The challenge at this site is to satisfy charged and greasy side chains that sit close together. The target, a BolA family transcriptional regulator from Gammaproteobacteria, presents a loop and an adjoining helix where lysine and arginine lie among methionine, leucine, isoleucine and several polar residues. Covering such a surface strips water from all of them, which tends to pay off for hydrocarbon but is costly for any charge left without a partner.

Target sequence: MNEQDLMQRIKEIYPDAEISVAGESCSFEVNVTTPAFADMKSLQRQRSILTLFNQEIASGELHALTIRAKTPDEVAAS

The starting binder, an antibody Fv: VH: EVKLQESGAELVKPGASVKLSCKASGYTSDESDLDWVKQRPGQGLEWIGNIEGSTGKTNYNEKFKNKATLTVDTSSSTAYMQLSSLTSDDSAVYYCARDELIILRGKFKTYFFWGQGTSVTVSS VL: DIVMTQSQKFMSTSVGDRVSITCKASQNVGGLLSWYQQKPGKSPKPLIYWAGNRKTGVPDRFTGSRSGTDFTLTISNVQSEDLADYFCEQDFLKHNTFGAGTKLELK

Predicted structure:
Amino acid sequence: MNEQDLMQRIKEIYPDAEISVAGESCSFEVNVTTPAFADMKSLQRQRSILTLFNQEIASGELHALTIRAKTPDEVAAS
Amino acid sequence: EVKLQESGAELVKPGASVKLSCKASGYTSDESDLDWVKQRPGQGLEWIGNIEGSTGKTNYNEKFKNKATLTVDTSSSTAYMQLSSLTSDDSAVYYCARDELIILRGKFKTYFFWGQGTSVTVSS
Amino acid sequence: DIVMTQSQKFMSTSVGDRVSITCKASQNVGGLLSWYQQKPGKSPKPLIYWAGNRKTGVPDRFTGSRSGTDFTLTISNVQSEDLADYFCEQDFLKHNTFGAGTKLELK
Repeated sequence: MNEQDLMQRIKEIYPDAEISVAGESCSFEVNVTTPAFADMKSLQRQRSILTLFNQEIASGELHALTIRAKTPDEVAAS
Repeated sequence: EVKLQESGAELVKPGASVKLSCKASGYTSDESDLDWVKQRPGQGLEWIGNIEGSTGKTNYNEKFKNKATLTVDTSSSTAYMQLSSLTSDDSAVYYCARDELIILRGKFKTYFFWGQGTSVTVSS
Repeated sequence: DIVMTQSQKFMSTSVGDRVSITCKASQNVGGLLSWYQQKPGKSPKPLIYWAGNRKTGVPDRFTGSRSGTDFTLTISNVQSEDLADYFCEQDFLKHNTFGAGTKLELK
């Protein structure tokens, strides 16, 4: 699993998202920023992204995935 | 195992208010969401709203935002829903339901469980 | 609001049959679709989460699948205890919505 694979899968459901990825190999930290999250509960933002990687998590190919999912307004306020 | 224990059945008069409770046990995370759902006899399920565990934010179905008030007491792990200005249309079973994300040995797990329901009967 | 349509209100079956219950979302729900079983006088029992993940303790004769916005709950080798109401739910947007339900009954 590499950074480009992560970004591409997330863009398929959030095509306007700004994504940054840190980490490598099997452990990644992902920041996803999109106005689309305004209509979503915080927990569901993470779940919508995690479901894209169910197989890799189950197989152990991906050991850890930390997701920070915010709107642009939430990022500006932090 | 997480369990949700809802308060007992309520028989109330029109125009009154009632406060229902939902107590969680076995709960180890403050990031779970707690949802409330209405079911009238012989009818489907209607989502009332929830409280997001991570932020404390409440989200309401527009239909219920002037009917229901959702609160939580984190010290007792108890959520509350107050229903105001009761009418016969409010006679229903009310469920609480909890969702959380659990990481087990590098795996992510979503968990759903529902309380047993609280029956509210509004009678003249 | 996202509308969840269960086009069949009733399905007749026999023990041992294979049945498929469908649910169509009015827009993309990102795979955040759950299936519930409800028997009279009981609370809804979760069966499937994230479209295809079986909750612990649910028999493997229950399977969930997704094709775009079309979701299917399949019950193979139907048992008498499987006769119940079945609901789908989306939890993708803040306003959760449920299908109207499909009642599985004996032929």

All structures and outcomes here come from computation, and none has been measured in an experiment. Numbering runs sequentially along each chain rather than following an antibody scheme. Each round applies a set of replacements to the best design so far, the incumbent, and is compared with it.

In the starting model, target K41 forms salt bridges with heavy-chain D35 and light-chain D91, plus a hydrogen bond with light-chain N96. Target R47 pairs with heavy-chain D99, while heavy-chain L101 and F108 in CDR-H3 rest against target L50 and I57, respectively.

Round 1 tries light-chain D91I/L93H/N96F, and the modelled interaction gets weaker. In the incumbent, these CDR-L3 positions supply a salt bridge to target K41, packing against target D39 and a hydrogen bond to that same lysine. The variant cannot be placed reliably, so its contacts are unknown. A reasonable inference is that isoleucine and phenylalanine make poor substitutes for the oxygen atoms around a charged amine.

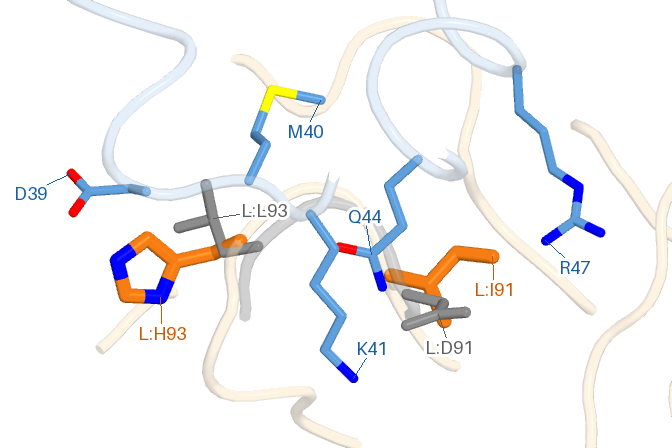
Light-chain D91I/L93H near target D39, K41 and Q44, with old side chains gray, new ones orange and target residues blue. Only one of the repeated predictions is pictured each time, with dashes for its possible hydrogen bonds; only those that persist from model to model count as bonds in the text.

Round 2 combines heavy-chain N50S/K107R with light-chain K94G, a set expected to hurt. Heavy-chain N50 lies against target K41, and heavy-chain K107 only grazes target I57. Light-chain K94 runs along target D39, M40 and K41, with a backbone hydrogen bond to the aspartate. No dependable pose emerges, but serine and glycine may leave the target loop poorly supported, and glycine could also loosen CDR-L3.

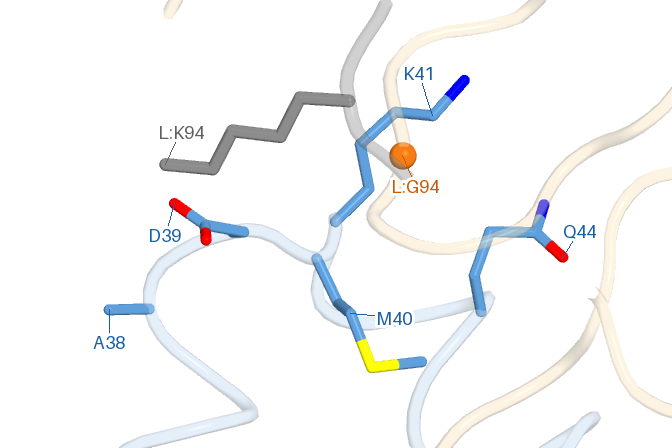
Light-chain K94G, laid onto the earlier pose, beside target A38, D39, M40 and K41.

In round 3, heavy-chain F108W and light-chain L32K/K94I weaken the modelled interaction. The original residues touch target I57, the helix around target R47, and the loop around target K41, respectively. Lysine at light-chain 32 would bring a positive charge close to the arginine, which is a plausible liability. With the variant's placement uncertain, though, the blame cannot be assigned.

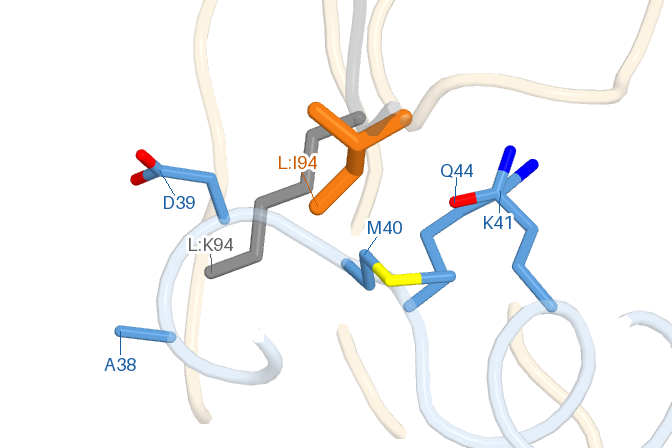
Light-chain K94I with target A38, D39, M40, K41 and Q44.

Round 4 makes heavy-chain G106L/K107Y and light-chain G30T/L93H. The modelled interaction is about the same, so the incumbent stays. The new CDR-H3 leucine packs against target H63, which glycine only brushed, while the histidine gives up most of light-chain L93's contact with target D39. The tyrosine and threonine remain at the fringe. A small gain and a small loss may be cancelling.

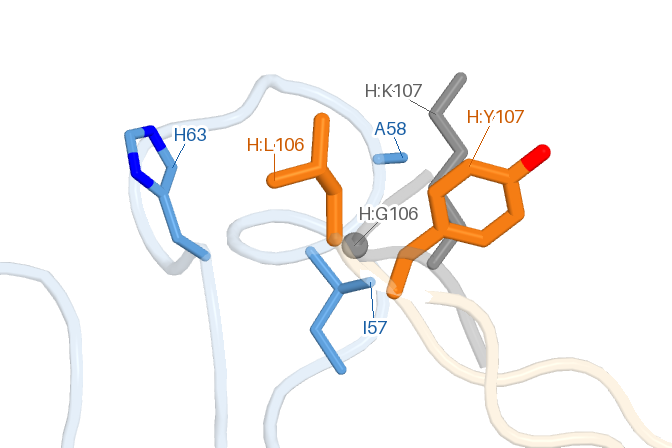
Heavy-chain G106L/K107Y beside target I57, A58 and H63.

Heavy-chain N59R with light-chain L93N/N96Y, in round 5, is expected to hurt. Both replaced asparagines lie near target K41, the heavy-chain one loosely and the light-chain one within hydrogen-bonding reach. The model settles on no trustworthy arrangement. Arginine could repel the lysine, and tyrosine may be too large for the space that asparagine fills.

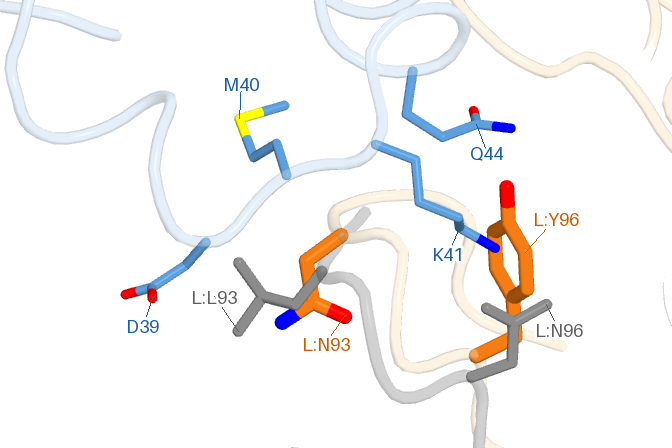
Light-chain L93N/N96Y, superimposed on the earlier pose, near target D39, K41 and Q44.

Round 6 brings heavy-chain N50R/L101M/F108L, and the modelled interaction weakens. These positions originally meet target K41, L50 and I57, respectively, and their new contacts cannot be read with confidence. The CDR-H3 replacements stay hydrophobic but change shape. Arginine is the sharper chemical departure, since it would put a long cation right next to the target's lysine.

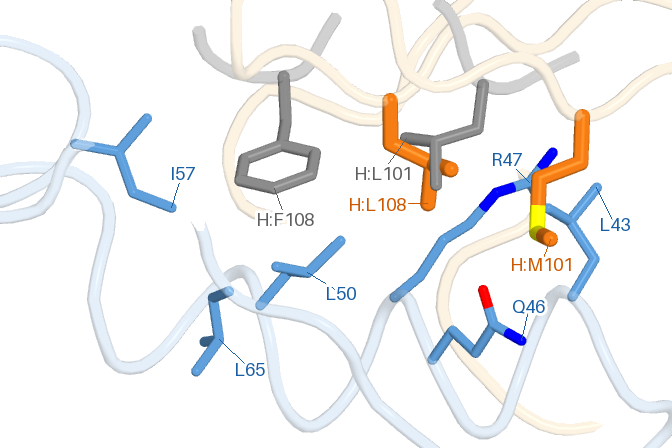
Heavy-chain L101M/F108L among target L43, R47, L50 and I57.

For round 7, the replacements are heavy-chain E52L/G106Y and light-chain N53R, and they are expected to hurt. Heavy-chain E52 in CDR-H2 leans on target K41 and hydrogen-bonds to target S42, whereas the other positions only skim the helix end and beyond, near target N54, I57 and H63. Leucine's side chain cannot accept a hydrogen bond. That may matter, although there is no reliable pose to confirm it.

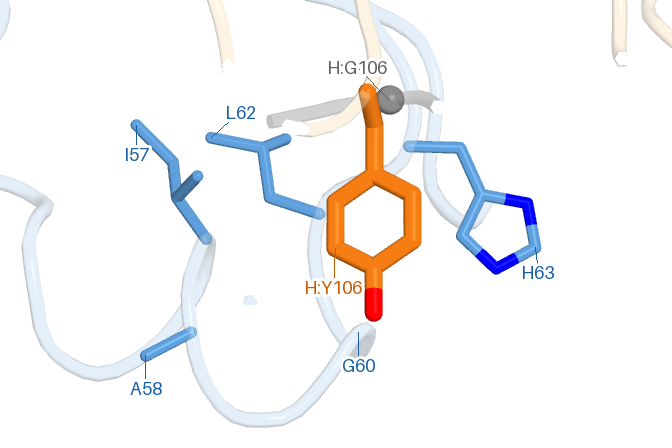
Heavy-chain G106Y near target I57, A58, L62 and H63.

Round 8 pairs heavy-chain S54N with light-chain W50F/N96D, giving a weaker modelled interaction. Heavy-chain S54 hardly reaches target S42, but light-chain W50 in CDR-L2 spreads over target R47, L50, T51 and N54, and phenylalanine offers less surface. Aspartate at light-chain 96 looks like a natural partner for target K41, yet the combination yields no well-defined complex. Adding an opposite charge is evidently no guarantee.

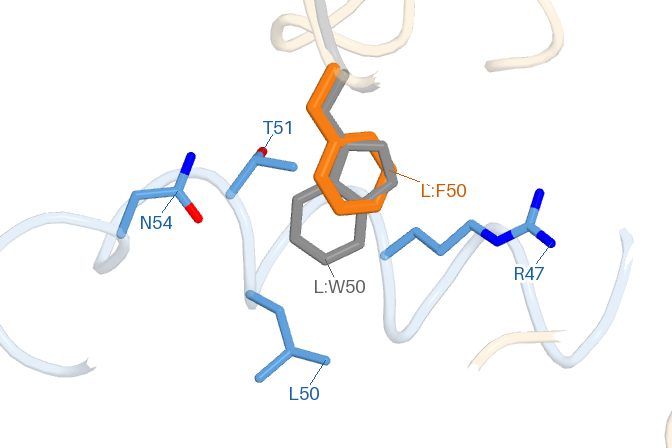
Light-chain W50F with target R47, L50, T51 and N54.

In round 9, heavy-chain E52Y and light-chain N96S are expected to hurt. Both alter the surroundings of target K41, removing a nearby carboxylate and shortening a hydrogen-bond partner. The new geometry is again unresolved. Phenylalanine, tyrosine, aspartate and serine at light-chain 96 have each appeared in a weaker prediction, which suggests that asparagine fits well, though none is tested alone.

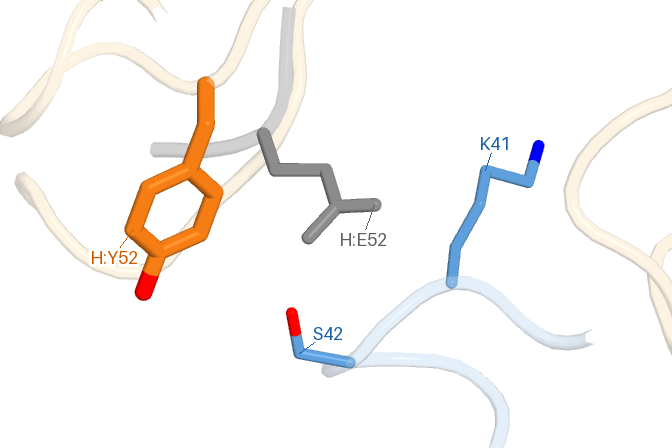
Heavy-chain E52Y, placed on the earlier pose, beside target K41 and S42.

Round 10 makes heavy-chain T110D and light-chain K55F/K94I, and the modelled interaction gets stronger, so this becomes the incumbent. Where threonine hydrogen-bonds to target R47, aspartate packs against it and forms a salt bridge. Light-chain I94 keeps the backbone hydrogen bond to target D39 and the packing along that loop, and adds a backbone hydrogen bond to target Q44. Light-chain 55 makes no lasting contact either way. Meanwhile, target K41 trades heavy-chain D35 and light-chain N96 for heavy-chain D33.

Better charge matching is a likely explanation, since the binder gains an acid and sheds two lysines while facing a basic patch. No single replacement can claim the credit. Notice, however, that light-chain K94I also appears in round 3, so a losing set can contain a usable replacement.

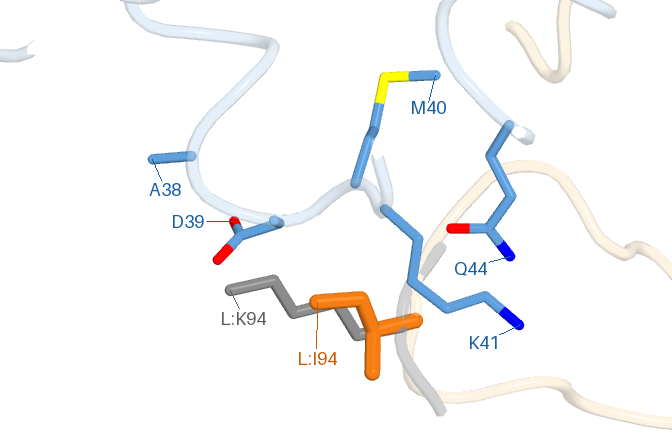
Light-chain K94I alongside target D39, M40, K41 and Q44.

Round 11 adds heavy-chain G106L and light-chain G30T/L93N to the new incumbent, and the modelled interaction gets weaker. The leucine reaches target H63 and A64, while the threonine just brushes target T51. The asparagine loses light-chain L93's packing on target D39 and its backbone hydrogen bond to target Q44, and heavy-chain D33 lets go of target K41. Extra contact at the edge apparently fails to cover losses at the target loop.

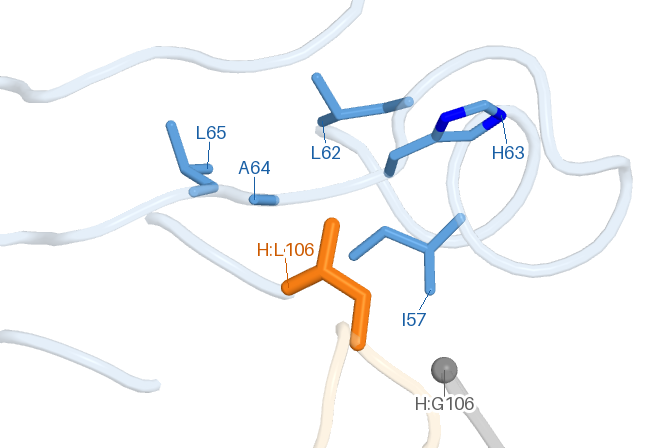
Heavy-chain G106L near target I57, H63 and A64.

Heavy-chain D99N/F108N and light-chain F92Y make up round 12 and are expected to hurt. At heavy-chain 99, the salt bridge to target R47 drops to a hydrogen bond. At heavy-chain 108, asparagine scarcely reaches target L50 and I57, which the ring covered. Light-chain F92 nestles against target I13, Y14, M40 and S48, but tyrosine makes only glancing contact there. Any of these could contribute, as one removes a useful charge and the others bring polar groups to largely hydrophobic patches.

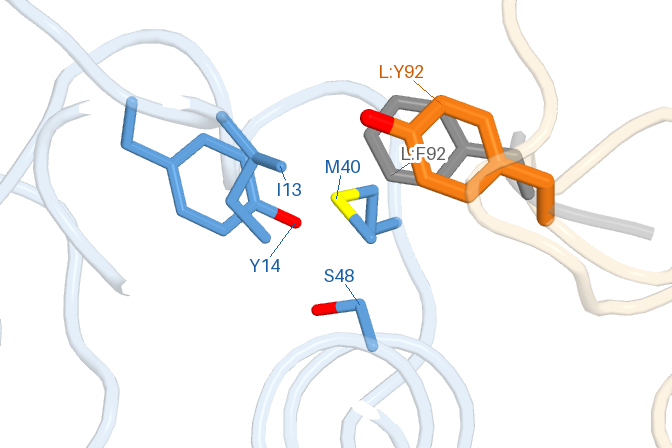
Light-chain F92Y among target I13, Y14, M40 and S48.

Round 13 tries heavy-chain N59H with light-chain G30L/W50R, which is expected to help and is carried forward. Histidine packs against target K41 and the CDR-L1 leucine against target I13, both previously marginal contacts. The arginine exchanges tryptophan's packing on target T51 for a hydrogen bond to target N54, and heavy-chain D35 regains its salt bridge to target K41. Leucine against isoleucine is a sensible hydrophobic match, but its share of the gain is unknown.

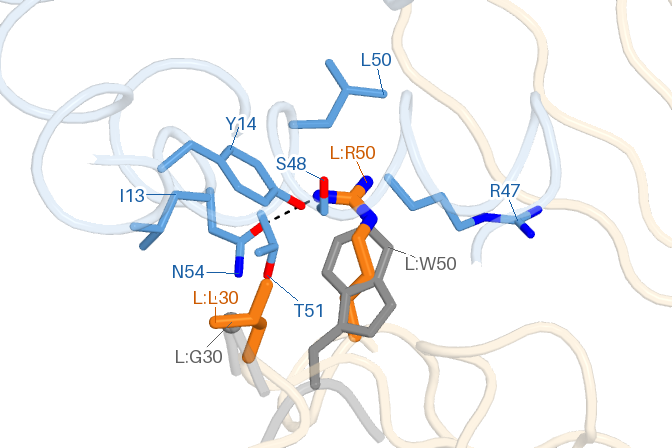
Light-chain G30L/W50R with target I13, R47, T51 and N54.

In round 14, heavy-chain H59N and light-chain G31V strengthen the modelled interaction, giving a new incumbent. Restoring asparagine surrenders the histidine's packing on target K41, so that contact appears dispensable. Valine rests against target T51, where glycine had no steady contact, and its small branched side chain plausibly suits the threonine's methyl group. Elsewhere, heavy-chain F108 also reaches target T51, while light-chain R50 now sits close to the like charge of target R47.

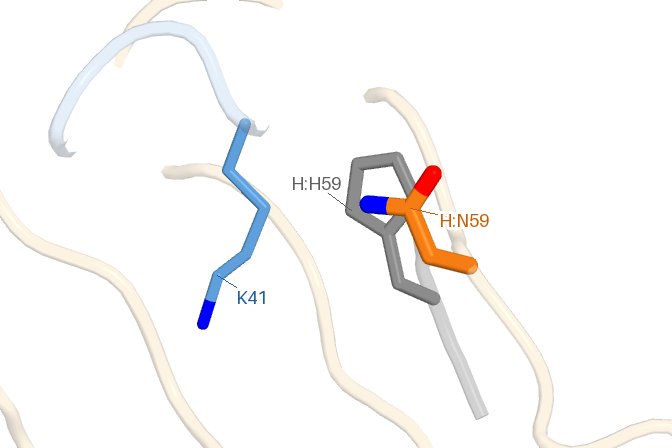
Heavy-chain H59N beside target K41.

Round 15, heavy-chain N59K/L101F, leaves the modelled interaction essentially unchanged and is not kept. The lysine loses even the faint touch on target K41. Phenylalanine extends the leucine's contact with target L43 and R47 to target Q46 and L50, but heavy-chain E52 loses contacts with target K41 and S42. The larger ring may be redistributing contact without improving the overall fit.

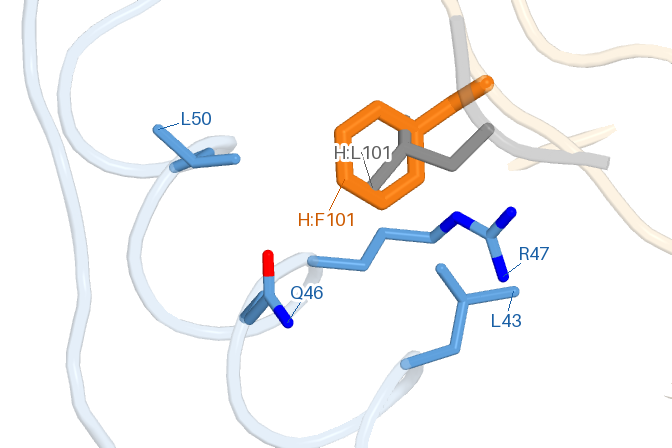
Heavy-chain L101F against target L43, Q46, R47 and L50.

Round 16 makes heavy-chain I103F/F108W and light-chain R50W, with no clear change in the modelled interaction, so the incumbent holds. Heavy-chain 103 shifts from target L50 to I57. Heavy-chain W108 keeps target L50 and gains a backbone hydrogen bond to target N54, but covers less of the helix than phenylalanine does. The restored light-chain tryptophan packs on target T51 and removes the like-charge pairing, a benefit perhaps offset by hydrogen bonds lost elsewhere, at target S42 and R47.

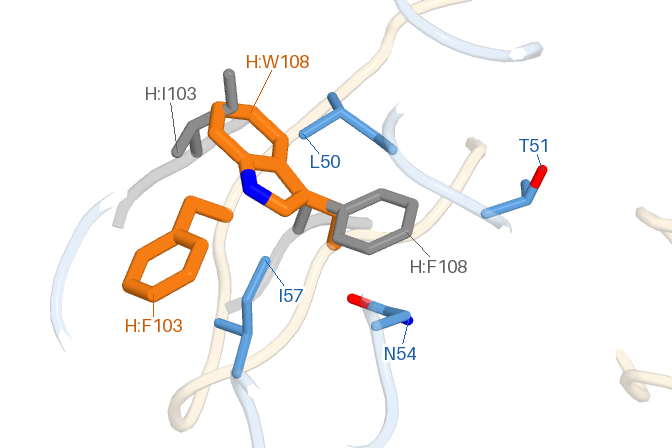
Heavy-chain I103F/F108W near target L50, T51, N54 and I57.

Round 17 combines heavy-chain F108W with light-chain L33V/R50W/H95P. The modelled interaction gets stronger, and the set is kept. Heavy-chain W108 lies on target L50 and I57, giving up phenylalanine's packing on target T51 and N54. Light-chain W50 again replaces a cation near target R47 with packing on target T51. Elsewhere, heavy-chain framework residue W47 meets target K41, and heavy-chain E52 engages target S42 more fully.

Both tryptophans also appear in round 16, so the difference lies in retaining heavy-chain I103, adding light-chain L33V/H95P, or both. Neither of those light-chain positions touches the target steadily before or after. They might adjust loop shape, but the contacts do not settle it.

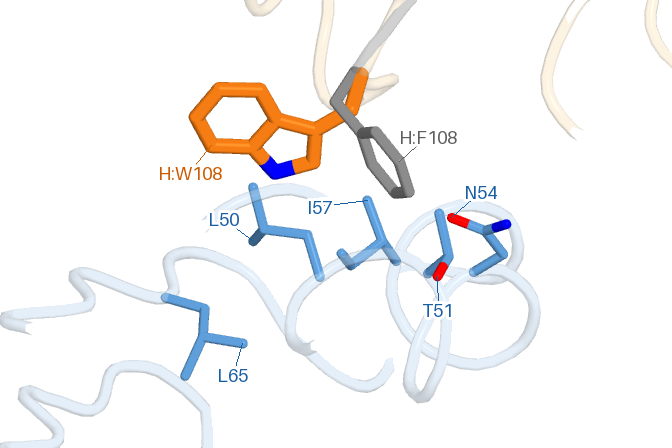
Heavy-chain F108W with target L50, T51, N54, I57 and L65.

The round 17 design is the best overall, with a modelled interaction far stronger than the starting one and a confidently predicted interface. Its net replacements are heavy-chain F108W/T110D and light-chain G30L/G31V/L33V/K55F/K94I/H95P.

Final design: VH: EVKLQESGAELVKPGASVKLSCKASGYTSDESDLDWVKQRPGQGLEWIGNIEGSTGKTNYNEKFKNKATLTVDTSSSTAYMQLSSLTSDDSAVYYCARDELIILRGKWKDYFFWGQGTSVTVSS VL: DIVMTQSQKFMSTSVGDRVSITCKASQNVLVLVSWYQQKPGKSPKPLIYWAGNRFTGVPDRFTGSRSGTDFTLTISNVQSEDLADYFCEQDFLIPNTFGAGTKLELK

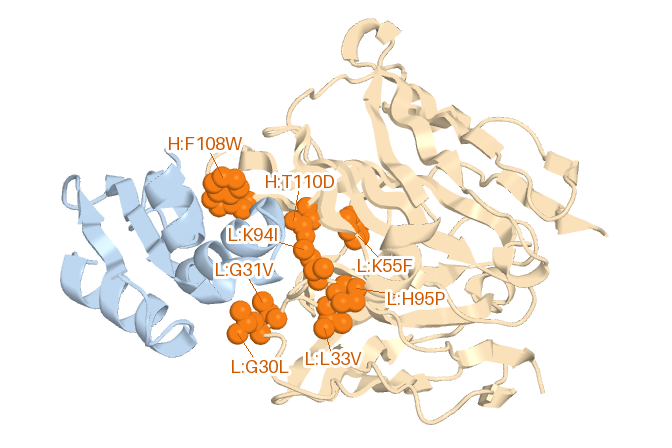
The whole final complex, with the target pale blue, the binder pale orange and side chains that differ from the start as orange spheres.

The predictions favor an acidic, polar center around target K41 and R47. Heavy-chain D35 pairs with the lysine, heavy-chain D99 and D110 pair with the arginine, and light-chain D91 serves both. Light-chain N96 offers a compact amide to target K41 and Q44, and heavy-chain E52 hydrogen-bonds to target S42.

Around that center, they favor hydrophobic cover. That means an aromatic ring at heavy-chain 108 for target L50 and I57, aliphatic side chains at light-chain 30 and 31 for target I13 and T51, and light-chain F92, L93 and I94 around target M40, with the backbone hydrogen bond to target D39 preserved. Light-chain 50 ends as tryptophan, although arginine also appears there in improved designs.

The replacements to avoid, judging from sets that are expected to hurt, are those that crowd target K41 or R47 with new cations, strip away their polar partners, or make the surrounding hydrophobic contacts polar. Added bulk at heavy-chain 101 or 106 can create contacts without any predicted gain, so the predictions favor extra packing only when the charged center stays well paired.